Engineer: The target is a macro domain-containing protein from Pseudomonas.

Target sequence: MSTLDIFVFGSNEQGIHGKGAALCAVKKWGATKGVGVGIQGRAYAIPTKSTPRRTLPLEQVSAYVADFIEYARSHSNNRFLLSKIGCGLAGFSEQEISPLLRDAPPNVFLIDEHGEPVFLARDWASNL

Starting nanobody, numbered sequentially along its chain: QVQLQESGGGLVQPGGSLRLSCAASGDFSSVDFVGWYRQAPGHQRELVAVKFPNGNTYYTESVKGRFTISRDNARKMVYLQMNSLKPEDTAVYYCNAVRQSRGGRYPDLYDYWGQGTQVTVSS

In silico complex, binder last:
């Protein structure tokens, strides 16, 4: 049986997918310009910024991450390829973001800055 | 291209052991991570174990402590050692190899699958 991969990327709430992982999501994964949150094509957007230039408070990012985790739990036949959301231009450290994935289900794989799946997302904090 | 062929399945009593083998042909050196899935009748295929390029492993909760995935690059083999087998482990077991496309910052994965090997645990 096939595995349907879903690319999980950091976004802004406006869905301006202009650079980096968000642009890749549009070009390769069917993400929809103007849609800042949730499933879109074979991609899932987790907002880490309210606009392209304004980082969300960590509390709000945590709420969006929790929504993603619930989505991934209810879609156990998909393999989610999670980028290190918020750890680029949004300015969060991996120490701030990785604990939010502690409860991620086993179908969420963390990918590194070279695009390589390296471990399950729930193991991210323990591998720092 | 990579082709995979599983072997080592069979009928075993509860508490027994089996070692599944997965022989690869073709460009196994391009494979980034390997895994085992299983599918029981009437169920969807589920992930059992994964071995990542950095050596990290994952096991589904029901098999932790009983199953061990390993990879032998020199022999182009993937193994699943299954101990303390239970009737609920009965399934077709599939070897999986995943190659990442090179040259990109973002994932572009190619899956290769074997044909499966039947494991039957009967009381």
């Amino acid at each position: 049986m096939s595995t349907l991969d879903i690319f999980v990327f950091g976004s802004n709430e406006q869905g301006i997918h202009g650079k980096g992982a968000a642009l890749c999501a549009v070009k390769k994964w069917g993400a929809t310009k103007g849609v800042g949150v949730g499933i879109q094509g074979r991609a899932y957007a987790i907002p880490t910024k309210s606009t392209p230039r304004r980082t969300l408070p960590l509390e709000q990012v945590s709420a969006y991450v929790a929504d993603f985790i619930e989505y991934a739990r209810s879609h156990s036949n998909n393999r989610f390829l999670l980028s290190k959301i918020g750890c680029g231009l949004a300015g969060f450290s991996e120490q701030e973001i990785s604990p939010l994935l502690r409860d991620a289900p086993p179908n969420v794989f963390l990918i590194d800055e070279h695009g390589e799946p390296v471990f399950l997302a729930r193991d991210w904090a323990s591998n720092l | 291209q990579v082709q995979l062929q599983e072997s080592g399945g069979g009928l075993v009593q509860p508490g027994g052991s089996l070692r599944l083998s997965c022989a690869a042909s073709g460009d196994f050196s391009s494979v980034d991570f390997v895994g085992w899935y299983r599918q029981a009748p009437g169920h969807q295929r589920e992930l059992v174990a994964v071995k990542f390029p950095n050596g990290n492993t994952y096991y589904t909760e029901s098999v932790k402590g009983r199953f061990t995935i390993s990879r032998d690059n020199a022999r182009k083999m993937v193994y699943l050692q299954m101990n303390s087998l239970k009737p609920e482990d009965t399934a077709v077991y599939y070897c999986n190899a995943v190659r990442q496309s090179r040259g990109g910052r973002y994932p572009d994965l190619y899956d290769y699958w074997g044909q499966g090997t039947q494991v039957t645990v009967s009381s």

Analyst: The structures and binding effects are all predictions and may be mistaken.

Engineer: The first step combines Pro53Ser and Tyr58Lys in the binder's CDR2. What happens?

Analyst: Pro53 grazes target Glu116 and Pro117, while Tyr58 rests against target Pro106 and Leu120. The pair underperforms in silico, so the starting design remains the reference, the best so far, on which each step builds. No reliable binding geometry emerges. Losing aromatic packing may matter, but neither mutation is isolated.

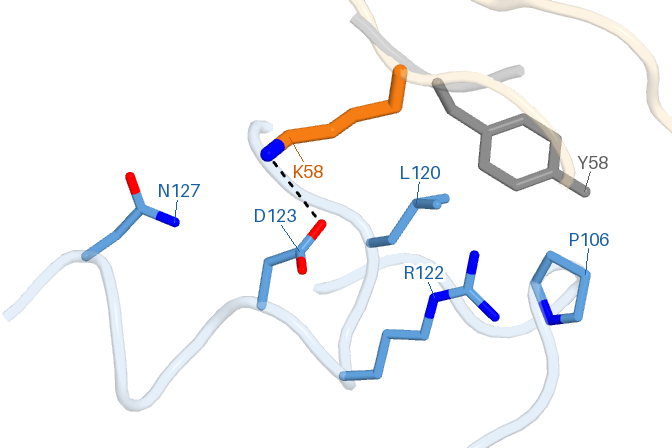
Tyr58Lys, old side chain gray and new orange, with target residues including Pro106 and Leu120 in blue. Here and below, any dashes link polar atoms that lie close in one sampled model; the text follows the consensus of the predictions, so the two can differ.

Engineer: What about Arg102Asn in CDR3?

Analyst: Arg102 has no lasting contact with the target. The calculation is essentially indifferent, and the reference stays. Asparagine finds no steady partner either. Elsewhere, binder Arg45 and Asn54 lose contacts with target Met1 and Val118, respectively, apparently at little cost.

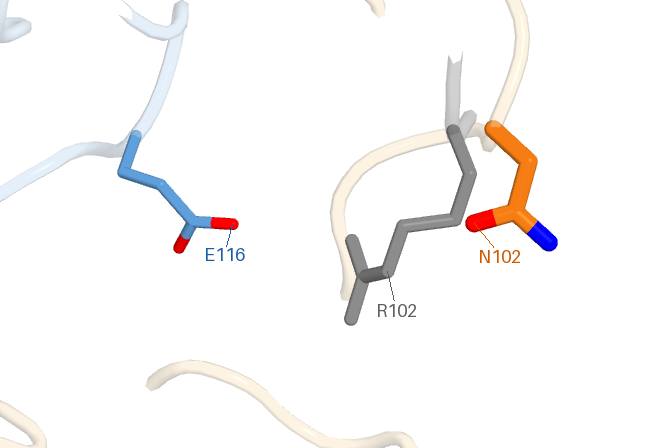
Arg102Asn with target Glu116.

Engineer: And Val98Ile, also in CDR3?

Analyst: Val98 only brushes target Arg79. The mutation is strongly disfavored by the calculation and dropped. The nanobody's placement becomes uncertain, which so faint a contact doesn't explain.

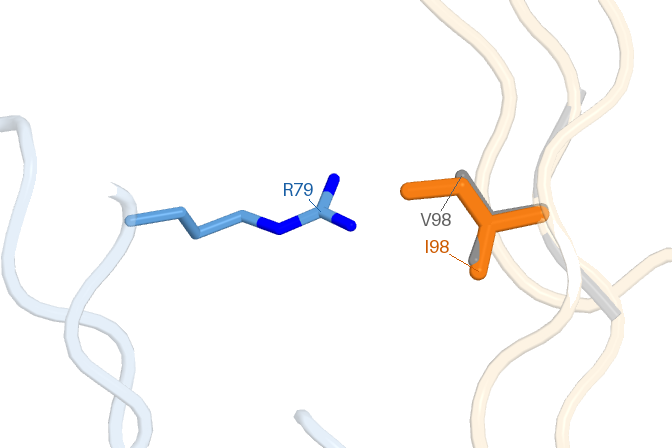
Val98Ile overlaid on the reference pose, with target Arg79.

Engineer: What does Tyr106Phe do?

Analyst: This CDR3 tyrosine lies against target Phe7, Gly20, Ala21 and Cys24, and hydrogen-bonds to Ala21's backbone. Phenylalanine underperforms in silico, so tyrosine stays. The variant has no dependable pose. Since the ring survives, the hydroxyl probably helps anchor the loop.

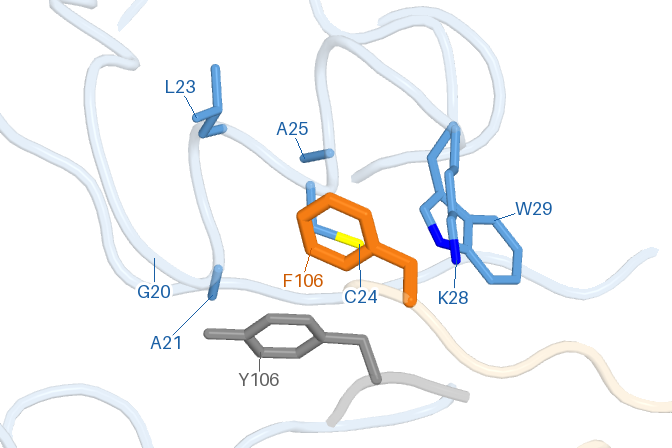
Tyr106Phe overlaid on the reference pose, near target Gly20, Ala21 and Cys24.

Engineer: How does Phe52Trp fare in CDR2?

Analyst: Phe52 covers a hydrophobic target patch of Phe109, Pro117, Val118, Phe119 and Leu120. The calculation heavily disfavors tryptophan, and the reference holds. The complex is no longer predicted with confidence, perhaps because the larger ring cannot fit where phenylalanine does.

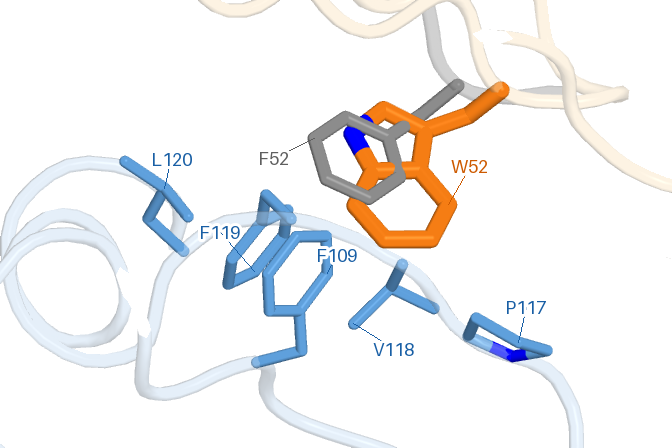
Phe52Trp with target Phe109 and Pro117 through Leu120.

Engineer: And Asn56Ser in the same loop?

Analyst: Asn56 hydrogen-bonds to the backbone of target Val118 and leans on target Phe119. The variant comes out about level in silico and isn't adopted. Serine keeps the hydrogen bond without the packing, suggesting that this packing adds little.

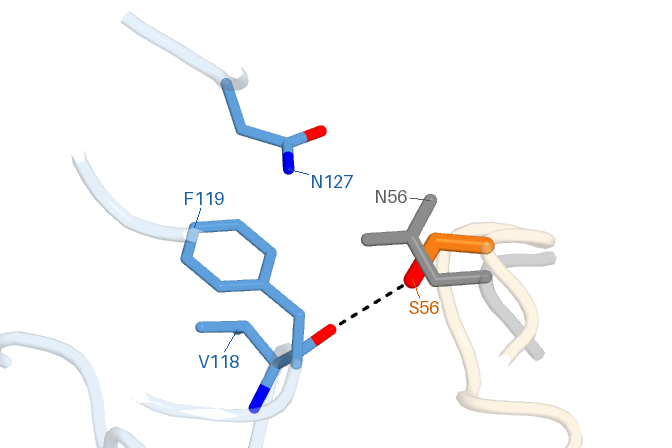
Asn56Ser with target Val118, Phe119 and Asn127.

Engineer: What comes of Asp111Gly in CDR3?

Analyst: Asp111 forms a salt bridge with target Arg79 but also sits near the like charge of target Asp5. Glycine is disfavored by the calculation and set aside. No clear pose results. The bridge may outweigh the repulsion, or glycine may loosen the loop.

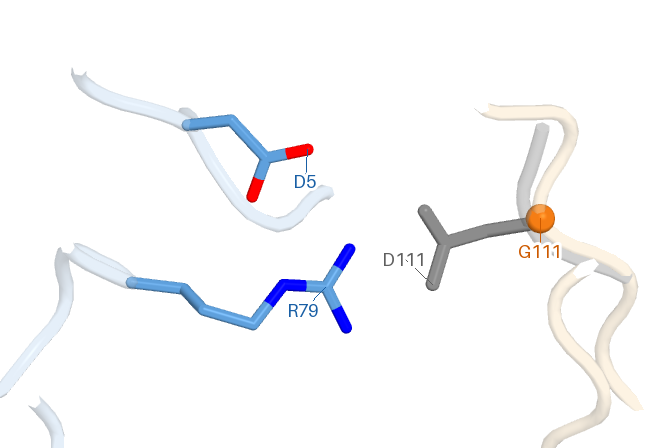
Asp111Gly overlaid on the reference pose, with target Asp5 and Arg79.

Engineer: What about Phe33Trp in CDR1?

Analyst: Phe33 presses against target Phe109 and Pro117. Tryptophan underperforms in silico, leaving the reference unchanged. Its contacts can't be assigned reliably, but extra bulk plausibly crowds the patch shared with binder Phe52.

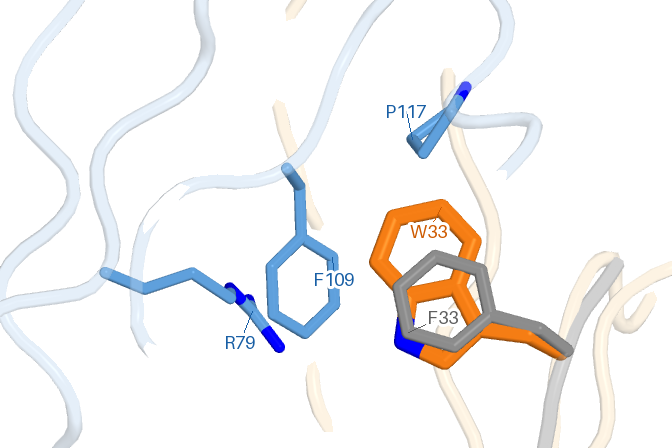
Phe33Trp overlaid on the reference pose, with target Arg79, Phe109 and Pro117.

Engineer: And Pro107Leu in CDR3?

Analyst: Pro107 nestles against target Phe7, Leu81 and Ile111. The calculation disfavors leucine, so it isn't kept. The binding mode is unresolved. Leucine is hydrophobic too, so shape or backbone geometry may matter more than greasiness.

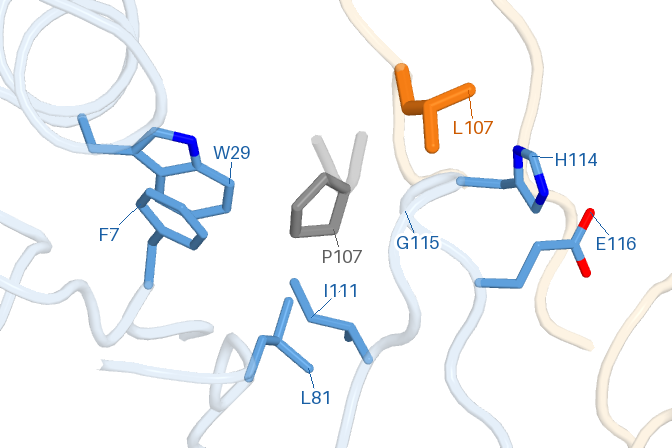
Pro107Leu overlaid on the reference pose, near target Phe7, Leu81 and Ile111.

Engineer: This step pairs Phe52Leu with Asp111Glu. How does it go?

Analyst: Phe52 sits on the hydrophobic patch around target Phe109, and Asp111 pairs with target Arg79. The variant underperforms badly in silico and is discarded. It gives no trustworthy pose. Either the lost ring or the longer acid could be responsible.

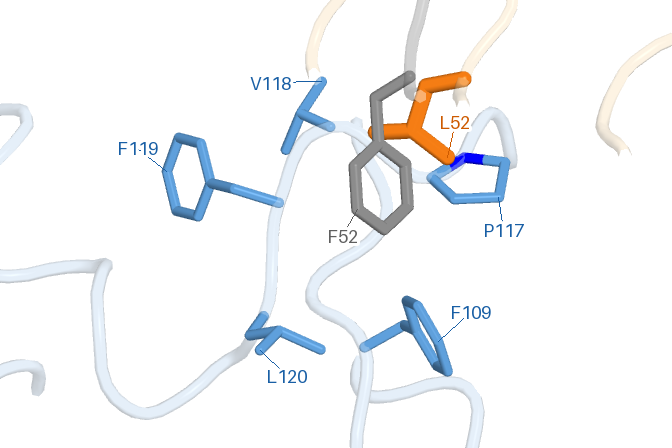
Phe52Leu with target Phe109 and Pro117 through Leu120.

Engineer: What about Gln100Arg with Asp108Gly, both in CDR3?

Analyst: Gln100 hydrogen-bonds to the backbone of target Gly115, while Asp108 has no consistent partner. The pair is strongly favored by the calculation and becomes the reference. Arg100 lies against target Glu116, and Gly108 skims target Trp29.

Neighboring contacts shift too. The backbones of binder Arg105 and Tyr106 gain hydrogen bonds to target Lys28 and Trp29, respectively, and Tyr106 reaches target Ile111. Binder Asn54, Tyr58 and Arg105 give up their respective contacts with target Val118, Pro106 and Gly115. Arginine may complement the acidic Glu116 while glycine lets the loop resettle, but their contributions can't be separated.

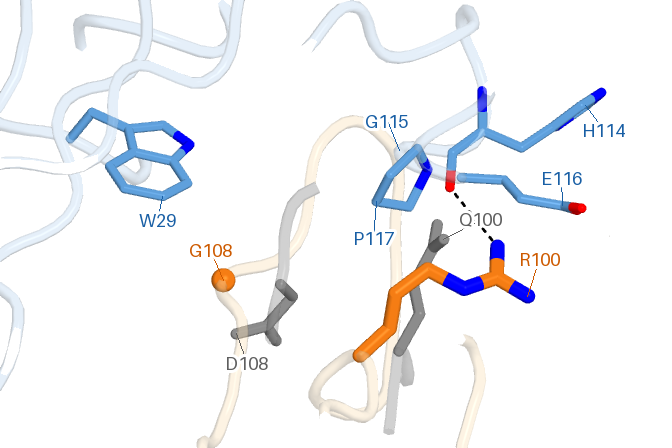
Gln100Arg and Asp108Gly near target Trp29, Gly115 and Glu116.

Engineer: From there, what does Arg100Ile do?

Analyst: Arg100 rests on target Glu116. Isoleucine underperforms by a wide margin in silico, so arginine stays. The prediction settles on no firm arrangement. A branched, nonpolar side chain probably suits this spot less than the longer, polar glutamine or arginine.

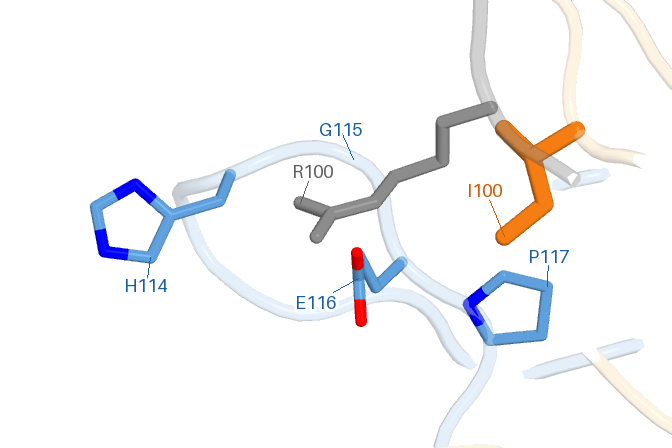
Arg100Ile with target His114 through Pro117.

Engineer: And Leu109Thr in CDR3?

Analyst: Leu109 contacts target Leu81 and Pro117. The calculation sharply disfavors threonine, and leucine is retained. The docking becomes uncertain, likely because a smaller, more polar residue covers this hydrophobic surface poorly.

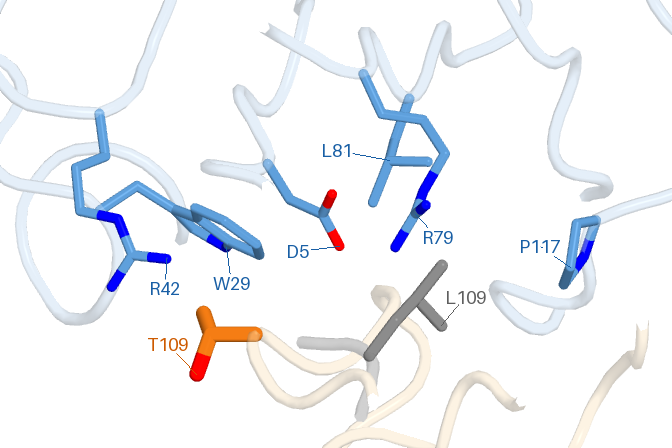
Leu109Thr near target Arg79, Leu81 and Pro117.

Engineer: How about Asp111Thr?

Analyst: Asp111 still bridges to target Arg79, close to target Asp5. Threonine is strongly disfavored by the calculation and left behind. As with glycine, no convincing pose appears, which supports the inference that the salt bridge is worth the nearby repulsion.

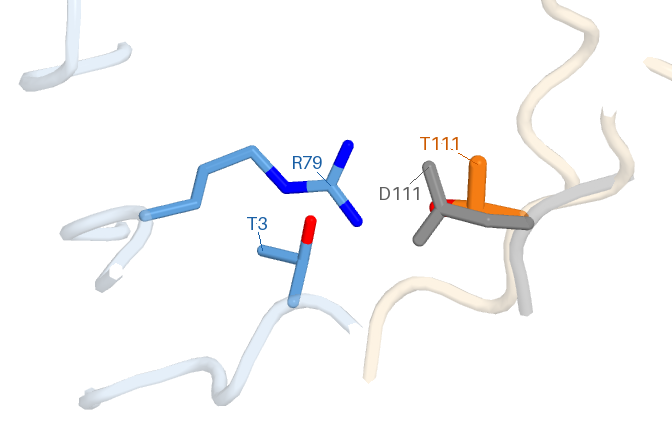
Asp111Thr overlaid on the reference pose, with target Thr3 and Arg79.

Engineer: What happens with Pro107Tyr?

Analyst: In this reference, Pro107 only grazes target Trp29, His114 and Gly115. Tyrosine outperforms it in silico and is carried forward. The ring settles against target Cys24 and Lys28. Binder Asn56 gains a hydrogen bond to target Asn127, while binder Tyr58 and Arg105 pick up packing with target Pro106 and His114. Binder Pro53 loses target Glu116, and Arg105 its bond to target Lys28.

Tyrosine may reach surface that proline cannot. The earlier leucine replaced a well-packed proline in a different reference, so the two aren't directly comparable.

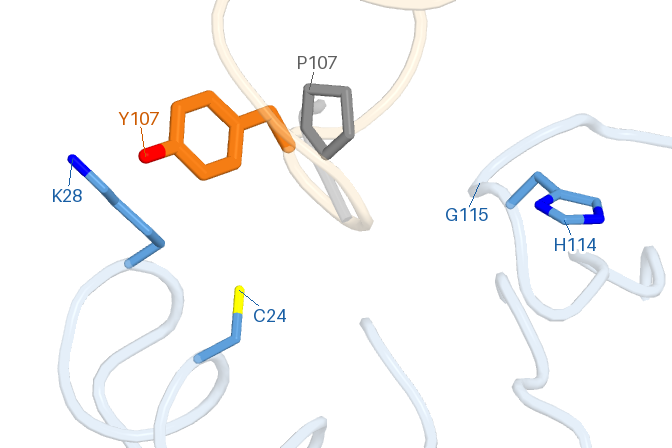
Pro107Tyr with target Cys24, Lys28, His114 and Gly115.

Engineer: How does Val98Ile fare on this reference?

Analyst: Val98 still makes only glancing contact with target Arg79. Isoleucine again underperforms severely in silico, so valine stays. The pose is again unreliable. The loop's base may lack room, though the contacts don't establish that.

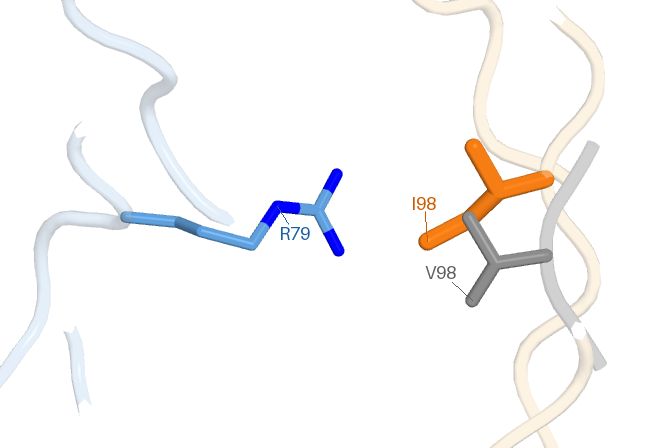
Val98Ile with target Arg79.

Engineer: And Asp32Asn in CDR1?

Analyst: Asp32 touches target Pro117, with its negative charge near target Glu116. Asparagine is favored by the calculation and joins the reference. It keeps the packing and hydrogen-bonds to both Glu116 and the Pro117 backbone. A neutral amide of similar size probably turns repulsion into attraction by donating hydrogen bonds.

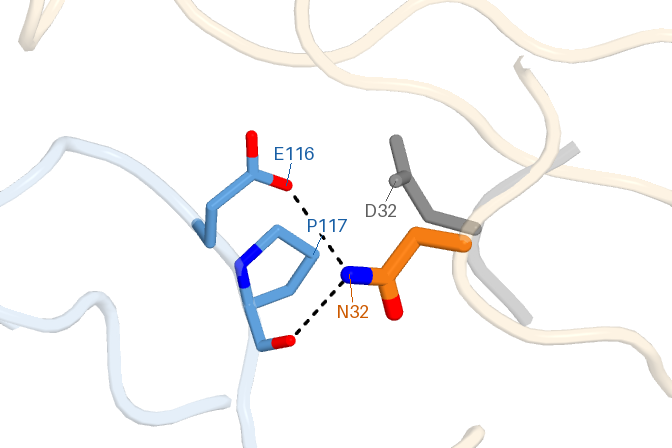
Asp32Asn with target Glu116 and Pro117.

Engineer: What does Gly108Glu do in CDR3?

Analyst: Gly108 lightly brushes target Trp29 and Leu81. The calculation strongly disfavors glutamate, so glycine remains. Glutamate lies against Trp29 and forms a salt bridge with target Arg42, but binder Asn32 loses its hold on target Pro117, and binder Phe52 loses target Leu120. Accommodating the side chain may pull the nanobody off more valuable contacts.

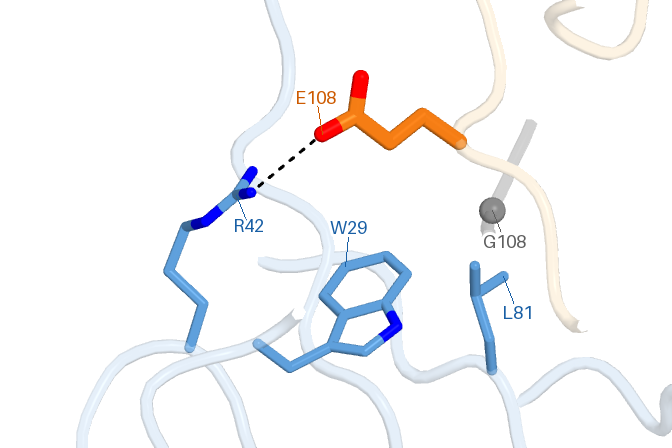
Gly108Glu with target Trp29, Arg42 and Leu81.

Engineer: Which design is best overall?

Analyst: The one carrying Asp32Asn, Gln100Arg, Pro107Tyr and Asp108Gly. It far outperforms the start in silico, with a confidently predicted interface.

Its sequence: QVQLQESGGGLVQPGGSLRLSCAASGDFSSVNFVGWYRQAPGHQRELVAVKFPNGNTYYTESVKGRFTISRDNARKMVYLQMNSLKPEDTAVYYCNAVRRSRGGRYYGLYDYWGQGTQVTVSS

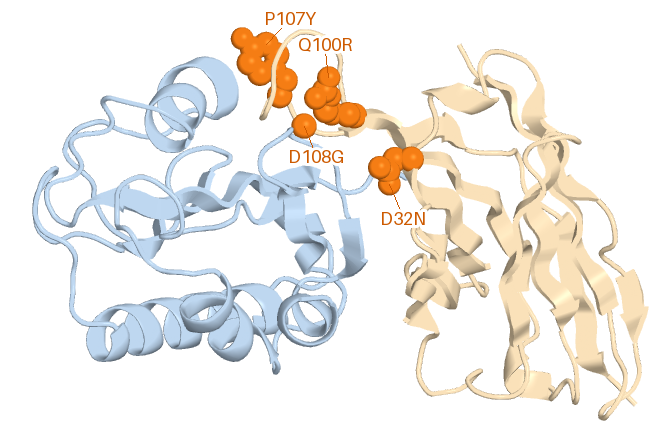
The final complex, target pale blue and binder pale orange, with side chains that differ from the start as orange spheres.

Engineer: What does this target want from a binder?

Analyst: The predictions favor a closely fitted hydrophobic core: binder Phe33 and Phe52 on the patch around target Phe109 and Pro117, and binder Leu109 against target Leu81. They also favor tyrosines at binder positions 106 and 107, the first against target Phe7 and Ala21, the second against target Cys24 and Lys28.

Around that core, they favor complementary polar groups. Target Glu116 takes a hydrogen bond from binder Asn32 and, in the final model, a salt bridge from binder Arg100. Target Arg79 pairs with binder Asp111.

On the binder, the predictions argue against tryptophan at 33 or 52, isoleucine at 98 or 100, threonine at 109, and removing the hydroxyl at 106 or the charge at 111. At 108 they prefer glycine to glutamate, even though glutamate adds a salt bridge.